A Tutorial on Binding the Redox-Active Protein YtxJ

The target is YtxJ, a bacillithiol system redox-active protein from a Flavobacteriales bacterium, and the binder is a 76-residue minibinder. The site poses a mixed chemical problem. Target residues I35 and I38 offer a small greasy patch, but around it stand the positive charges of R32, R42 and R63 and the polar groups of S34, H77, H96, T97, N98 and Q101. A binder has to cover the grease without leaving the charged and polar groups poorly matched.

Every structure and every binding outcome here is computed, a reasonable guess from a prediction model and not a laboratory measurement.

Target sequence: MKWIALKNISDLDKIKDDSKYNPQFIFKHSTRCSISNIVMSRFESTYDLSSLSVYFLDLLNYRDLSNKIAYDFQVKHESPQLLVIHNRICNLHSSHTNINQLNLLD

Starting binder: SLKARFGAEMRREFARMRRVMDSLPSPSPRALDLFSFLRIALKDFLGSETDDEFEQQDGYDAFMSISRSLAAAAAQ

Co-folded model of the target and the binder:
Amino acid sequence: MKWIALKNISDLDKIKDDSKYNPQFIFKHSTRCSISNIVMSRFESTYDLSSLSVYFLDLLNYRDLSNKIAYDFQVKHESPQLLVIHNRICNLHSSHTNINQLNLLD
Amino acid sequence: SLKARFGAEMRREFARMRRVMDSLPSPSPRALDLFSFLRIALKDFLGSETDDEFEQQDGYDAFMSISRSLAAAAAQ
Repeated sequence: MKWIALKNISDLDKIKDDSKYNPQFIFKHSTRCSISNIVMSRFESTYDLSSLSVYFLDLLNYRDLSNKIAYDFQVKHESPQLLVIHNRICNLHSSHTNINQLNLLD
Repeated sequence: SLKARFGAEMRREFARMRRVMDSLPSPSPRALDLFSFLRIALKDFLGSETDDEFEQQDGYDAFMSISRSLAAAAAQ
């Protein structure tokens, strides 16, 4: 599996620091939600995750961390949601079925 | 309750979108896909036993977002 679990503030700090060198992806995911599972599965099928720095946030267990991400990056929480972090800021975000409409290769 | 109110709104919106889909002579693959997502989201919400209002809000928001996307796709 190429997904990295995002579980605490220390992980988030590493994401921010690493984002200075290459884009970091945060996928907010609810494992109990069929929509979230389908959207995540389609995202995995569309992109080569081995070439990306991709993290998943388990919303059932880490809602407080999800809220901190929303405040730090100034992006309203949604589920599912993809955030792209570069130079310590979020320069792209997408939610729900719109995630599968992105073209990250452009 | 929040769940009961959201559920009633979602049922009404689903019925509306079903009528929109029925009015299309040849729905696009994207419209069909979005409608299937809408059905799944409604089923998950109504079948859920969670008392967590954040999860309820997330489910409602996702459903309404998918409905807006479907309306846009159907209008093409």

The starting binder meets the target with two helices. On helix 2, F37, I40 and A41 cover the greasy patch, L34 lies against T97, and R30, D33 and D44 face Q101, R42 and S34. On helix 3, E55 and D58 pair with R32 and R63, F54 also touches R63, A62 and S65 meet H96, and I66 reaches I35 and T97. This design is the first current lead.

1. What happens when the first candidate makes two replacements on helix 2, L to R at position 34 and D to S at position 44?

Result: It is predicted to bind far more weakly, so the lead stands. L34 had rested against target T97, and R34 hydrogen-bonds to it instead. D44 had hydrogen bonds to both the side chain and the backbone of target S34, while S44 keeps only the side-chain one. The shorter, uncharged serine probably holds this spot less well, though the two replacements cannot be separated.

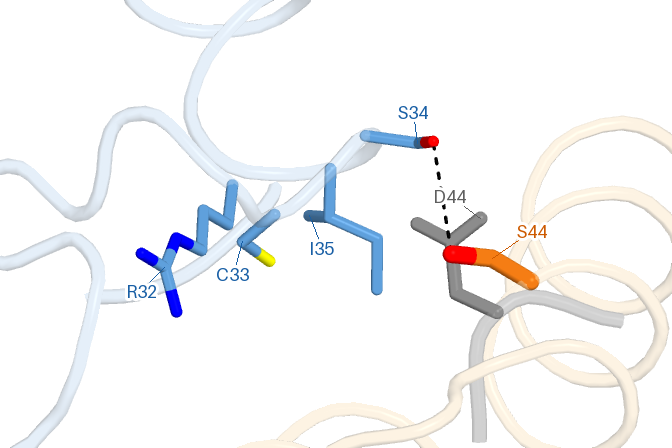
Close-up of D to S at position 44, with the old side chain in gray, the new one in orange and target residues R32, C33, S34 and I35 in blue. Dashes in these pictures mark polar contacts in a single prediction; some don't hold up in repeat predictions, and the text doesn't count them.

2. Can helix 2 take a hydroxyl on its central ring, F to Y at position 37, together with D to L at position 44?

Result: This candidate scores far below the current lead, which is kept. F37 had covered target I35, I38, R42 and T97, and D44 had bonded to S34. The model cannot place either new side chain reliably, so no new contacts can be read. One plausible factor is that leucine cannot hydrogen-bond to S34 through its side chain.

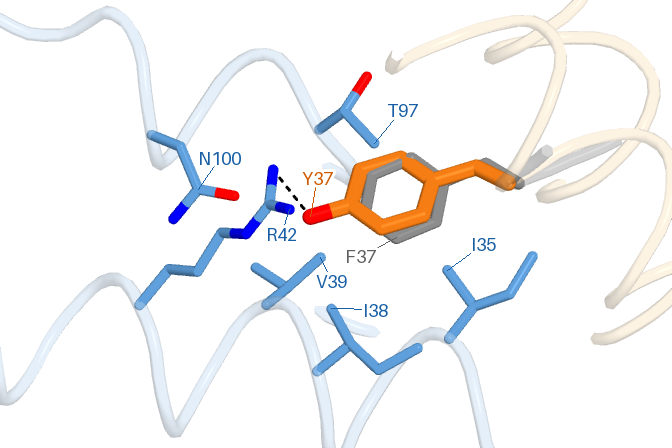
Close-up of F to Y at position 37, with target residues I35, I38, V39, R42, T97 and N100.

3. On helix 3, what do two leucines do, F to L at position 54 and D to L at position 61?

Result: Predicted binding is essentially unchanged, and the lead stays as it was. Like F54, L54 lies against target R63. D61 had only a faint contact with H96, and L61 has the same. With the contacts so alike, a flat result is unsurprising.

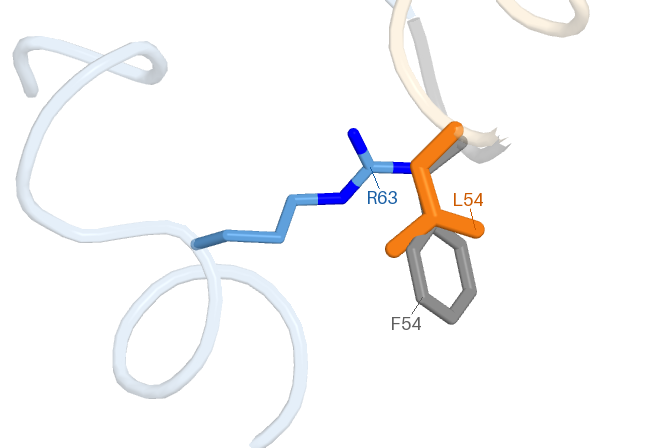
Close-up of F to L at position 54, with target residue R63.

4. How does the interface respond to one replacement on each helix, R to Y at position 30 and I to S at position 66?

Result: Predicted binding is weaker, and the lead is retained. R30 had both touched and hydrogen-bonded to target Q101; Y30 still touches it but has lost the bond. I66 had covered I35 and T97, which S66 only grazes, and the unchanged I40 also loses I35. Small, polar serine is probably a poor cover for a greasy residue such as I35.

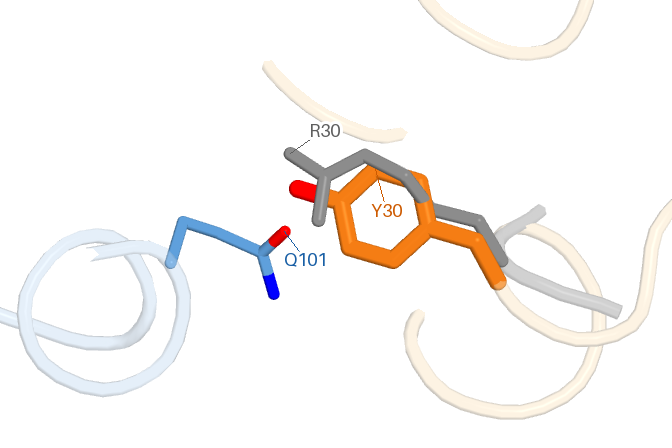
Close-up of R to Y at position 30, with target residue Q101.

5. What if both helices gain greasy bulk, A to V at position 41 on helix 2 and E to I at position 55 on helix 3?

Result: The candidate is predicted to bind far more weakly, and the lead does not change. V41 touches target I35, as A41 did, but neighboring I40 no longer does. E55 had a salt bridge with R32; I55 merely grazes L60 and R63. Perhaps the bulkier valine disturbs the fit around I35, but the contacts do not settle which replacement matters more.

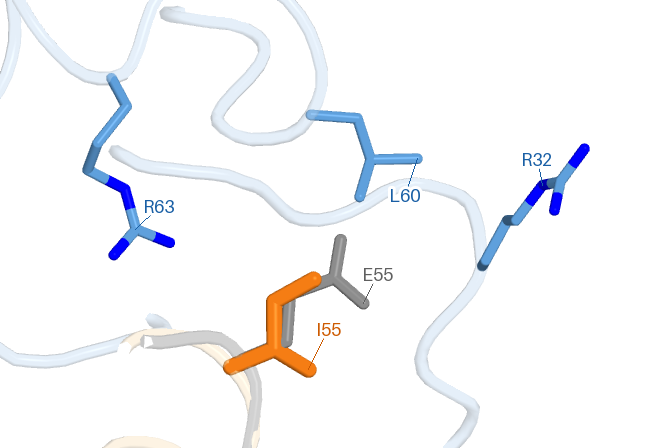
Close-up of E to I at position 55, with target residues R32, L60 and R63.

6. Suppose helix 2 receives a charge, I to K at position 40, while helix 3 trades a charge for a ring, D to Y at position 58. Does the site accept the exchange?

Result: It scores far below the lead, which stays in place. I40 had covered target I35, whereas K40 leans on I38. D58 had a salt bridge with R63, a hydrogen bond to H77 and contact with S79. Y58 keeps the H77 bond and touches H77 and S79, but cannot pair with R63, a role binder D52 takes up. A charged lysine is probably ill suited to this greasy patch.

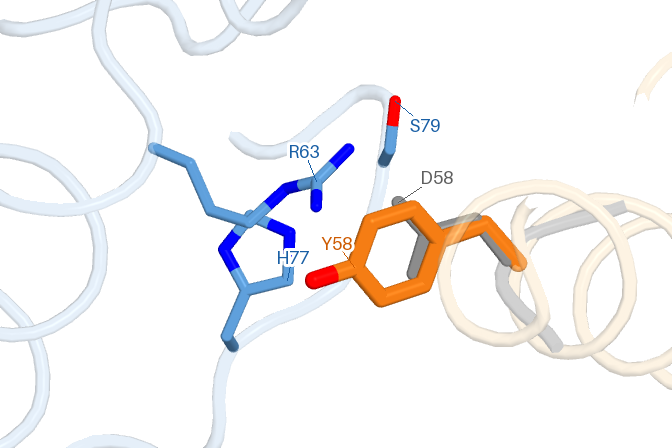
Close-up of D to Y at position 58, with target residues R63, H77 and S79.

7. Is there room for longer side chains, D to Q at position 44 on helix 2 and A to Y at position 62 on helix 3?

Result: Predicted binding is far weaker, leaving the lead as it was. D44 had bonded to target S34, and A62 had nestled against H96. Neither new side chain is placed with confidence, so their contacts are unknown. Tyrosine is much larger than alanine and may simply not fit, but that is an inference.

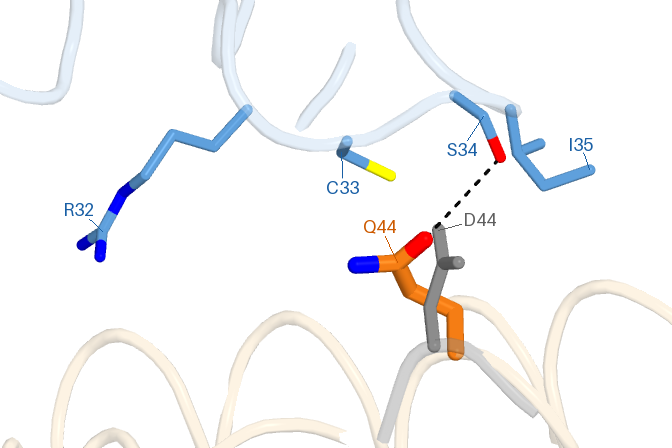
Close-up of D to Q at position 44, with target residues R32, C33, S34 and I35.

8. What follows from a shorter side chain on helix 2, R to T at position 30, combined with D to L at position 61 on helix 3?

Result: The candidate scores below the current lead, which is kept. R30 had touched and hydrogen-bonded to target Q101, and T30 makes no lasting contact with the target. L61 grazes H96 just as D61 did, while F37 picks up V39. Threonine is probably too short to replace arginine's reach. D to L at position 61 also appeared in candidate 3 without a noticeable change, which points toward position 30.

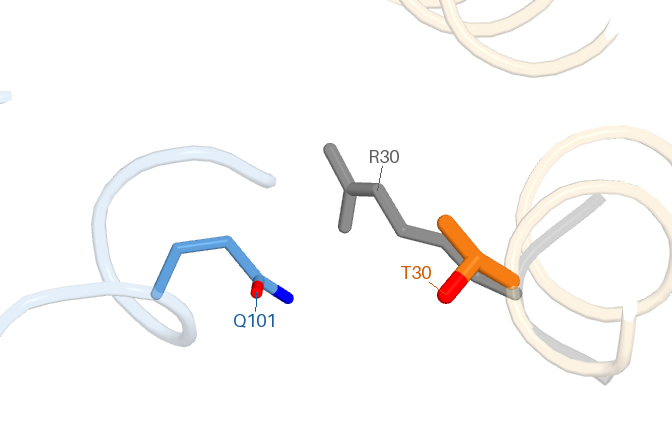
Close-up of R to T at position 30, with target residue Q101.

9. How much does side-chain shape and charge matter near T97, with L to I at position 34 on helix 2 and I to K at position 66 on helix 3?

Result: This pair is predicted to bind far more weakly, so the lead holds. L34 had lain against target T97, and I66 against I35 and T97. The model gives no trustworthy position for either replacement. A lysine charge near I35 is a likely burden, though the contacts cannot confirm it.

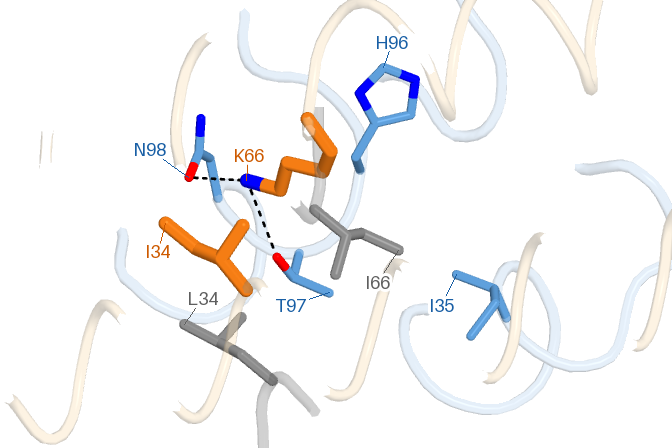
Close-up of I to K at position 66 and L to I at position 34, with target residues I35, H96, T97 and N98.

10. Can greasy contact stand in for charge on helix 2, with R to L at position 30 and D to W at position 33?

Result: Predicted binding is weaker, and the lead remains. R30 had bonded to target Q101, which L30 only brushes. D33 had a salt bridge with R42; W33 spreads over R42, T97 and N100 instead, while F37 loses R42. Tryptophan adds surface but cannot supply the negative charge that pairs with R42, which may be part of the cost.

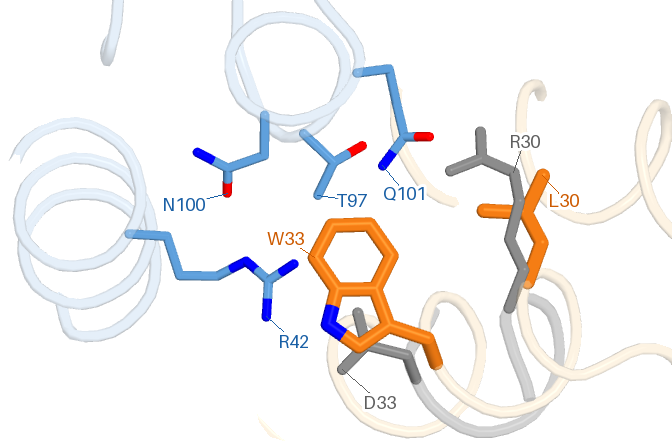
Close-up of D to W at position 33 and R to L at position 30, with target residues R42, T97, N100 and Q101.

11. Helix 3 now takes F to D at position 54 and A to V at position 62. What does the site make of one added charge and one slightly larger greasy side chain?

Result: The candidate is predicted to bind more tightly and becomes the current lead, so D54 and V62 carry forward. F54 had touched target R63, and D54 still does. A62 had touched H96, and V62 reaches both H96 and I35. A negative charge beside R63 and extra greasy cover for I35 both make chemical sense, but their shares cannot be divided.

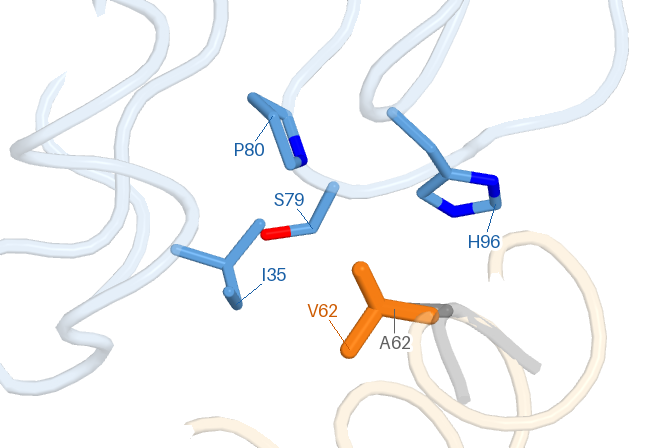
Close-up of A to V at position 62, with target residues I35, S79, P80 and H96.

12. Starting from that lead, what do two large rings do, D to F at position 44 on helix 2 and V to Y at position 62 on helix 3?

Result: It scores far below the lead, which is unchanged. D44 had bonded to target S34, and V62 had covered I35 and H96. Neither ring is placed reliably. The size of the rings may be the trouble, but without dependable contacts this stays a guess.

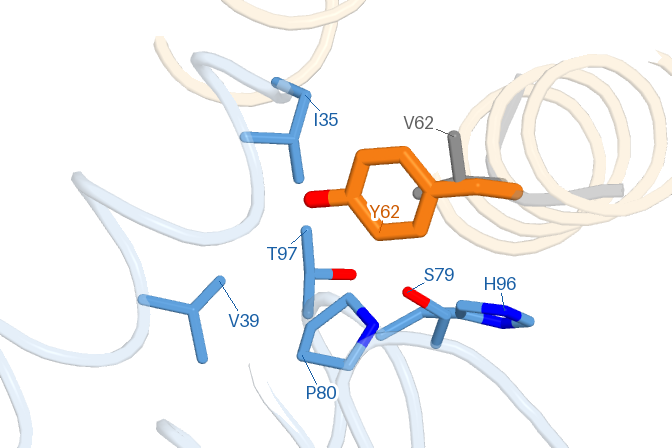
Close-up of V to Y at position 62, the variant laid onto the earlier design's pose, with target residues I35, V39, S79, P80, H96 and T97.

13. What if position 44 keeps nearly the same shape but loses its charge, D to N, while position 34, also on helix 2, changes from L to E?

Result: Predicted binding is far weaker, and the lead stays. N44 keeps both of D44's hydrogen bonds to target S34, side chain and backbone. L34 had lain against T97, and E34 hydrogen-bonds to it instead. The listed contacts therefore do not explain so large a drop; the changes in charge may contribute.

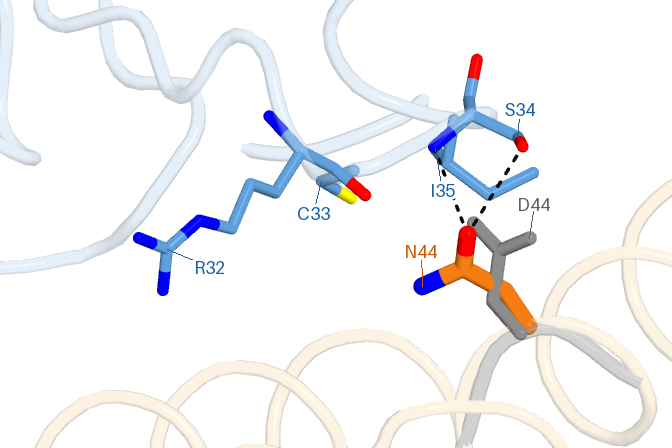
Close-up of D to N at position 44, with target residues R32, C33, S34 and I35.

14. Helix 3 swaps the character of two neighbors, S to I at position 65 and I to S at position 66. Does the order of greasy and polar matter?

Result: The swap is predicted to bind far more weakly, and the lead is kept. S65 had touched and hydrogen-bonded to target H96; I65 only touches it. I66 had covered I35 and T97, while S66 has no lasting contact. R30 also loses its bond to Q101. Here the polar and greasy side chains probably no longer match the groups they face.

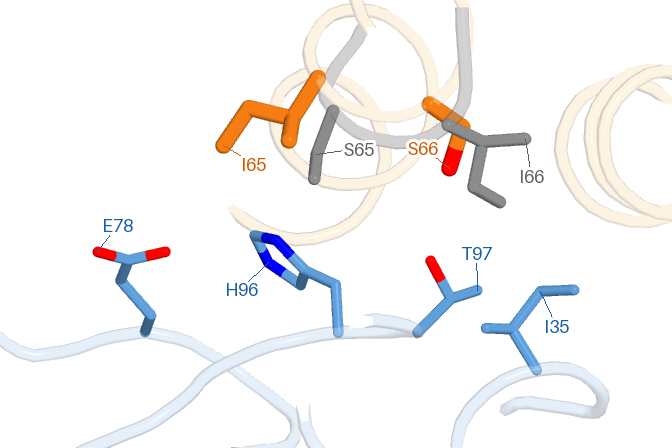
Close-up of S to I at position 65 and I to S at position 66, with target residues I35, E78, H96 and T97.

15. What can be expected from K to T at position 43 on helix 2 and G to A at position 59 on helix 3?

Result: Predicted binding is about level with the lead, which remains in place. Neither K43 nor G59 had a lasting contact with the target, and neither T43 nor A59 gains one. Replacements away from the contact surface probably have little to change there.

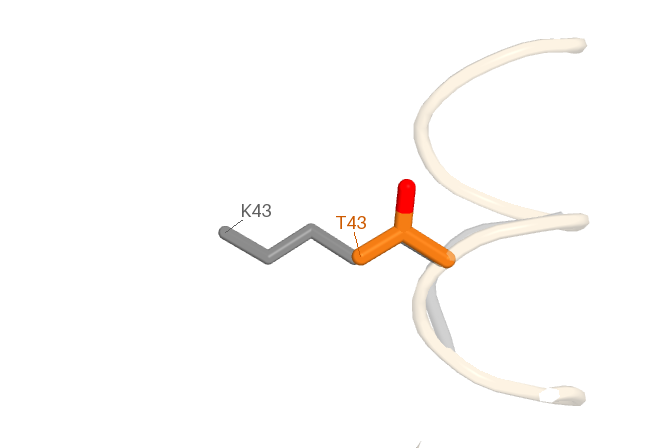
Close-up of K to T at position 43, where no target residue is close enough to be drawn.

16. How do two charge edits fare, D to E at position 33 on helix 2 and E to K at position 55 on helix 3?

Result: The candidate scores about the same as the lead, which is not replaced. E33 keeps the salt bridge that D33 had with target R42, as its matching charge allows. E55 had paired with R32, but K55 only grazes L60 and R63, and R30 loses its bond to Q101. Why these losses cost so little is not clear from the contacts.

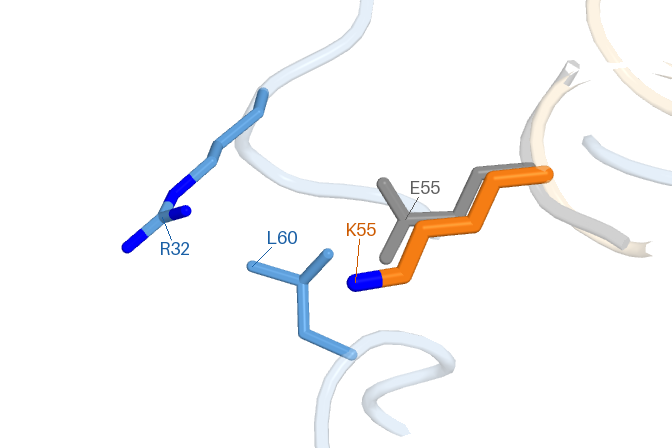
Close-up of E to K at position 55, with target residues R32 and L60.

17. Finally, what do F to L at position 37 on helix 2 and S to N at position 69 on helix 3 do to the fit?

Result: Predicted binding is stronger, and this candidate takes over as the lead, carrying L37 and N69. F37 had touched target I35, I38, R42 and T97; L37 keeps to I35 and I38. S69 had only grazed T97 and N98, and N69 hydrogen-bonds to both. The new polar bonds may help, but the replacements were made together, so neither can claim the gain.

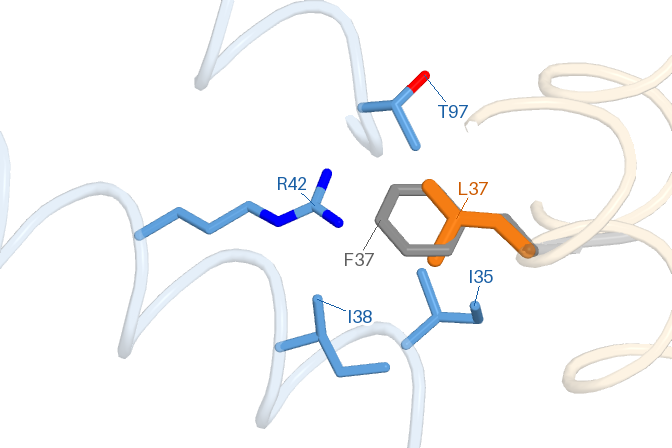
Close-up of F to L at position 37, with target residues I35, I38, R42 and T97.

The last lead is the best design overall, and it is predicted to bind far more tightly than the starting binder. It differs by four replacements: F to L at 37, F to D at 54, A to V at 62 and S to N at 69.

Final binder: SLKARFGAEMRREFARMRRVMDSLPSPSPRALDLFSLLRIALKDFLGSETDDEDEQQDGYDVFMSISRNLAAAAAQ

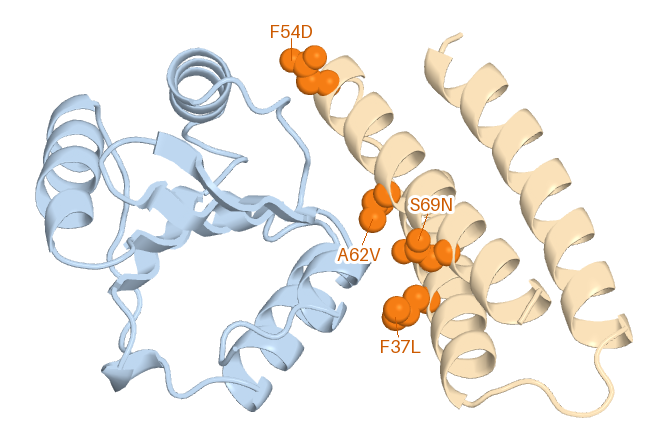
The whole final complex, with the target in pale blue, the binder in pale orange and the side chains that differ from the start as orange spheres.

What this target wants from a binder

The predictions favor a compact greasy center with polar and charged residues around it. Against target I35 and I38, the final design uses L37, I40, A41, V62 and I66. Leucine at 37 and valine at 62 both arrive in improved pairs, while tyrosine at either position appears only in much weaker ones. Serine or lysine at 66, and lysine at 40, also appear only in weaker candidates.

Around that center, D44 facing S34 looks hardest to replace: S, L, Q, F and N all accompany large predicted losses, though always with a second edit. L34 beside T97 shows a similar pattern with R, I and E. R30 is favored for reaching Q101, and an acid at 33 for pairing with R42. D58 facing R63 and H77, S65 facing H96, and N69 facing T97 and N98 suit their polar surroundings, but each rests on a single paired test. D54 beside R63 is promising on the same limited evidence.

The salt bridge from E55 to R32 seems less essential, since lysine there came with little change. What the predictions advise against is large rings at 62, charge within the greasy center, and any casual replacement of D44.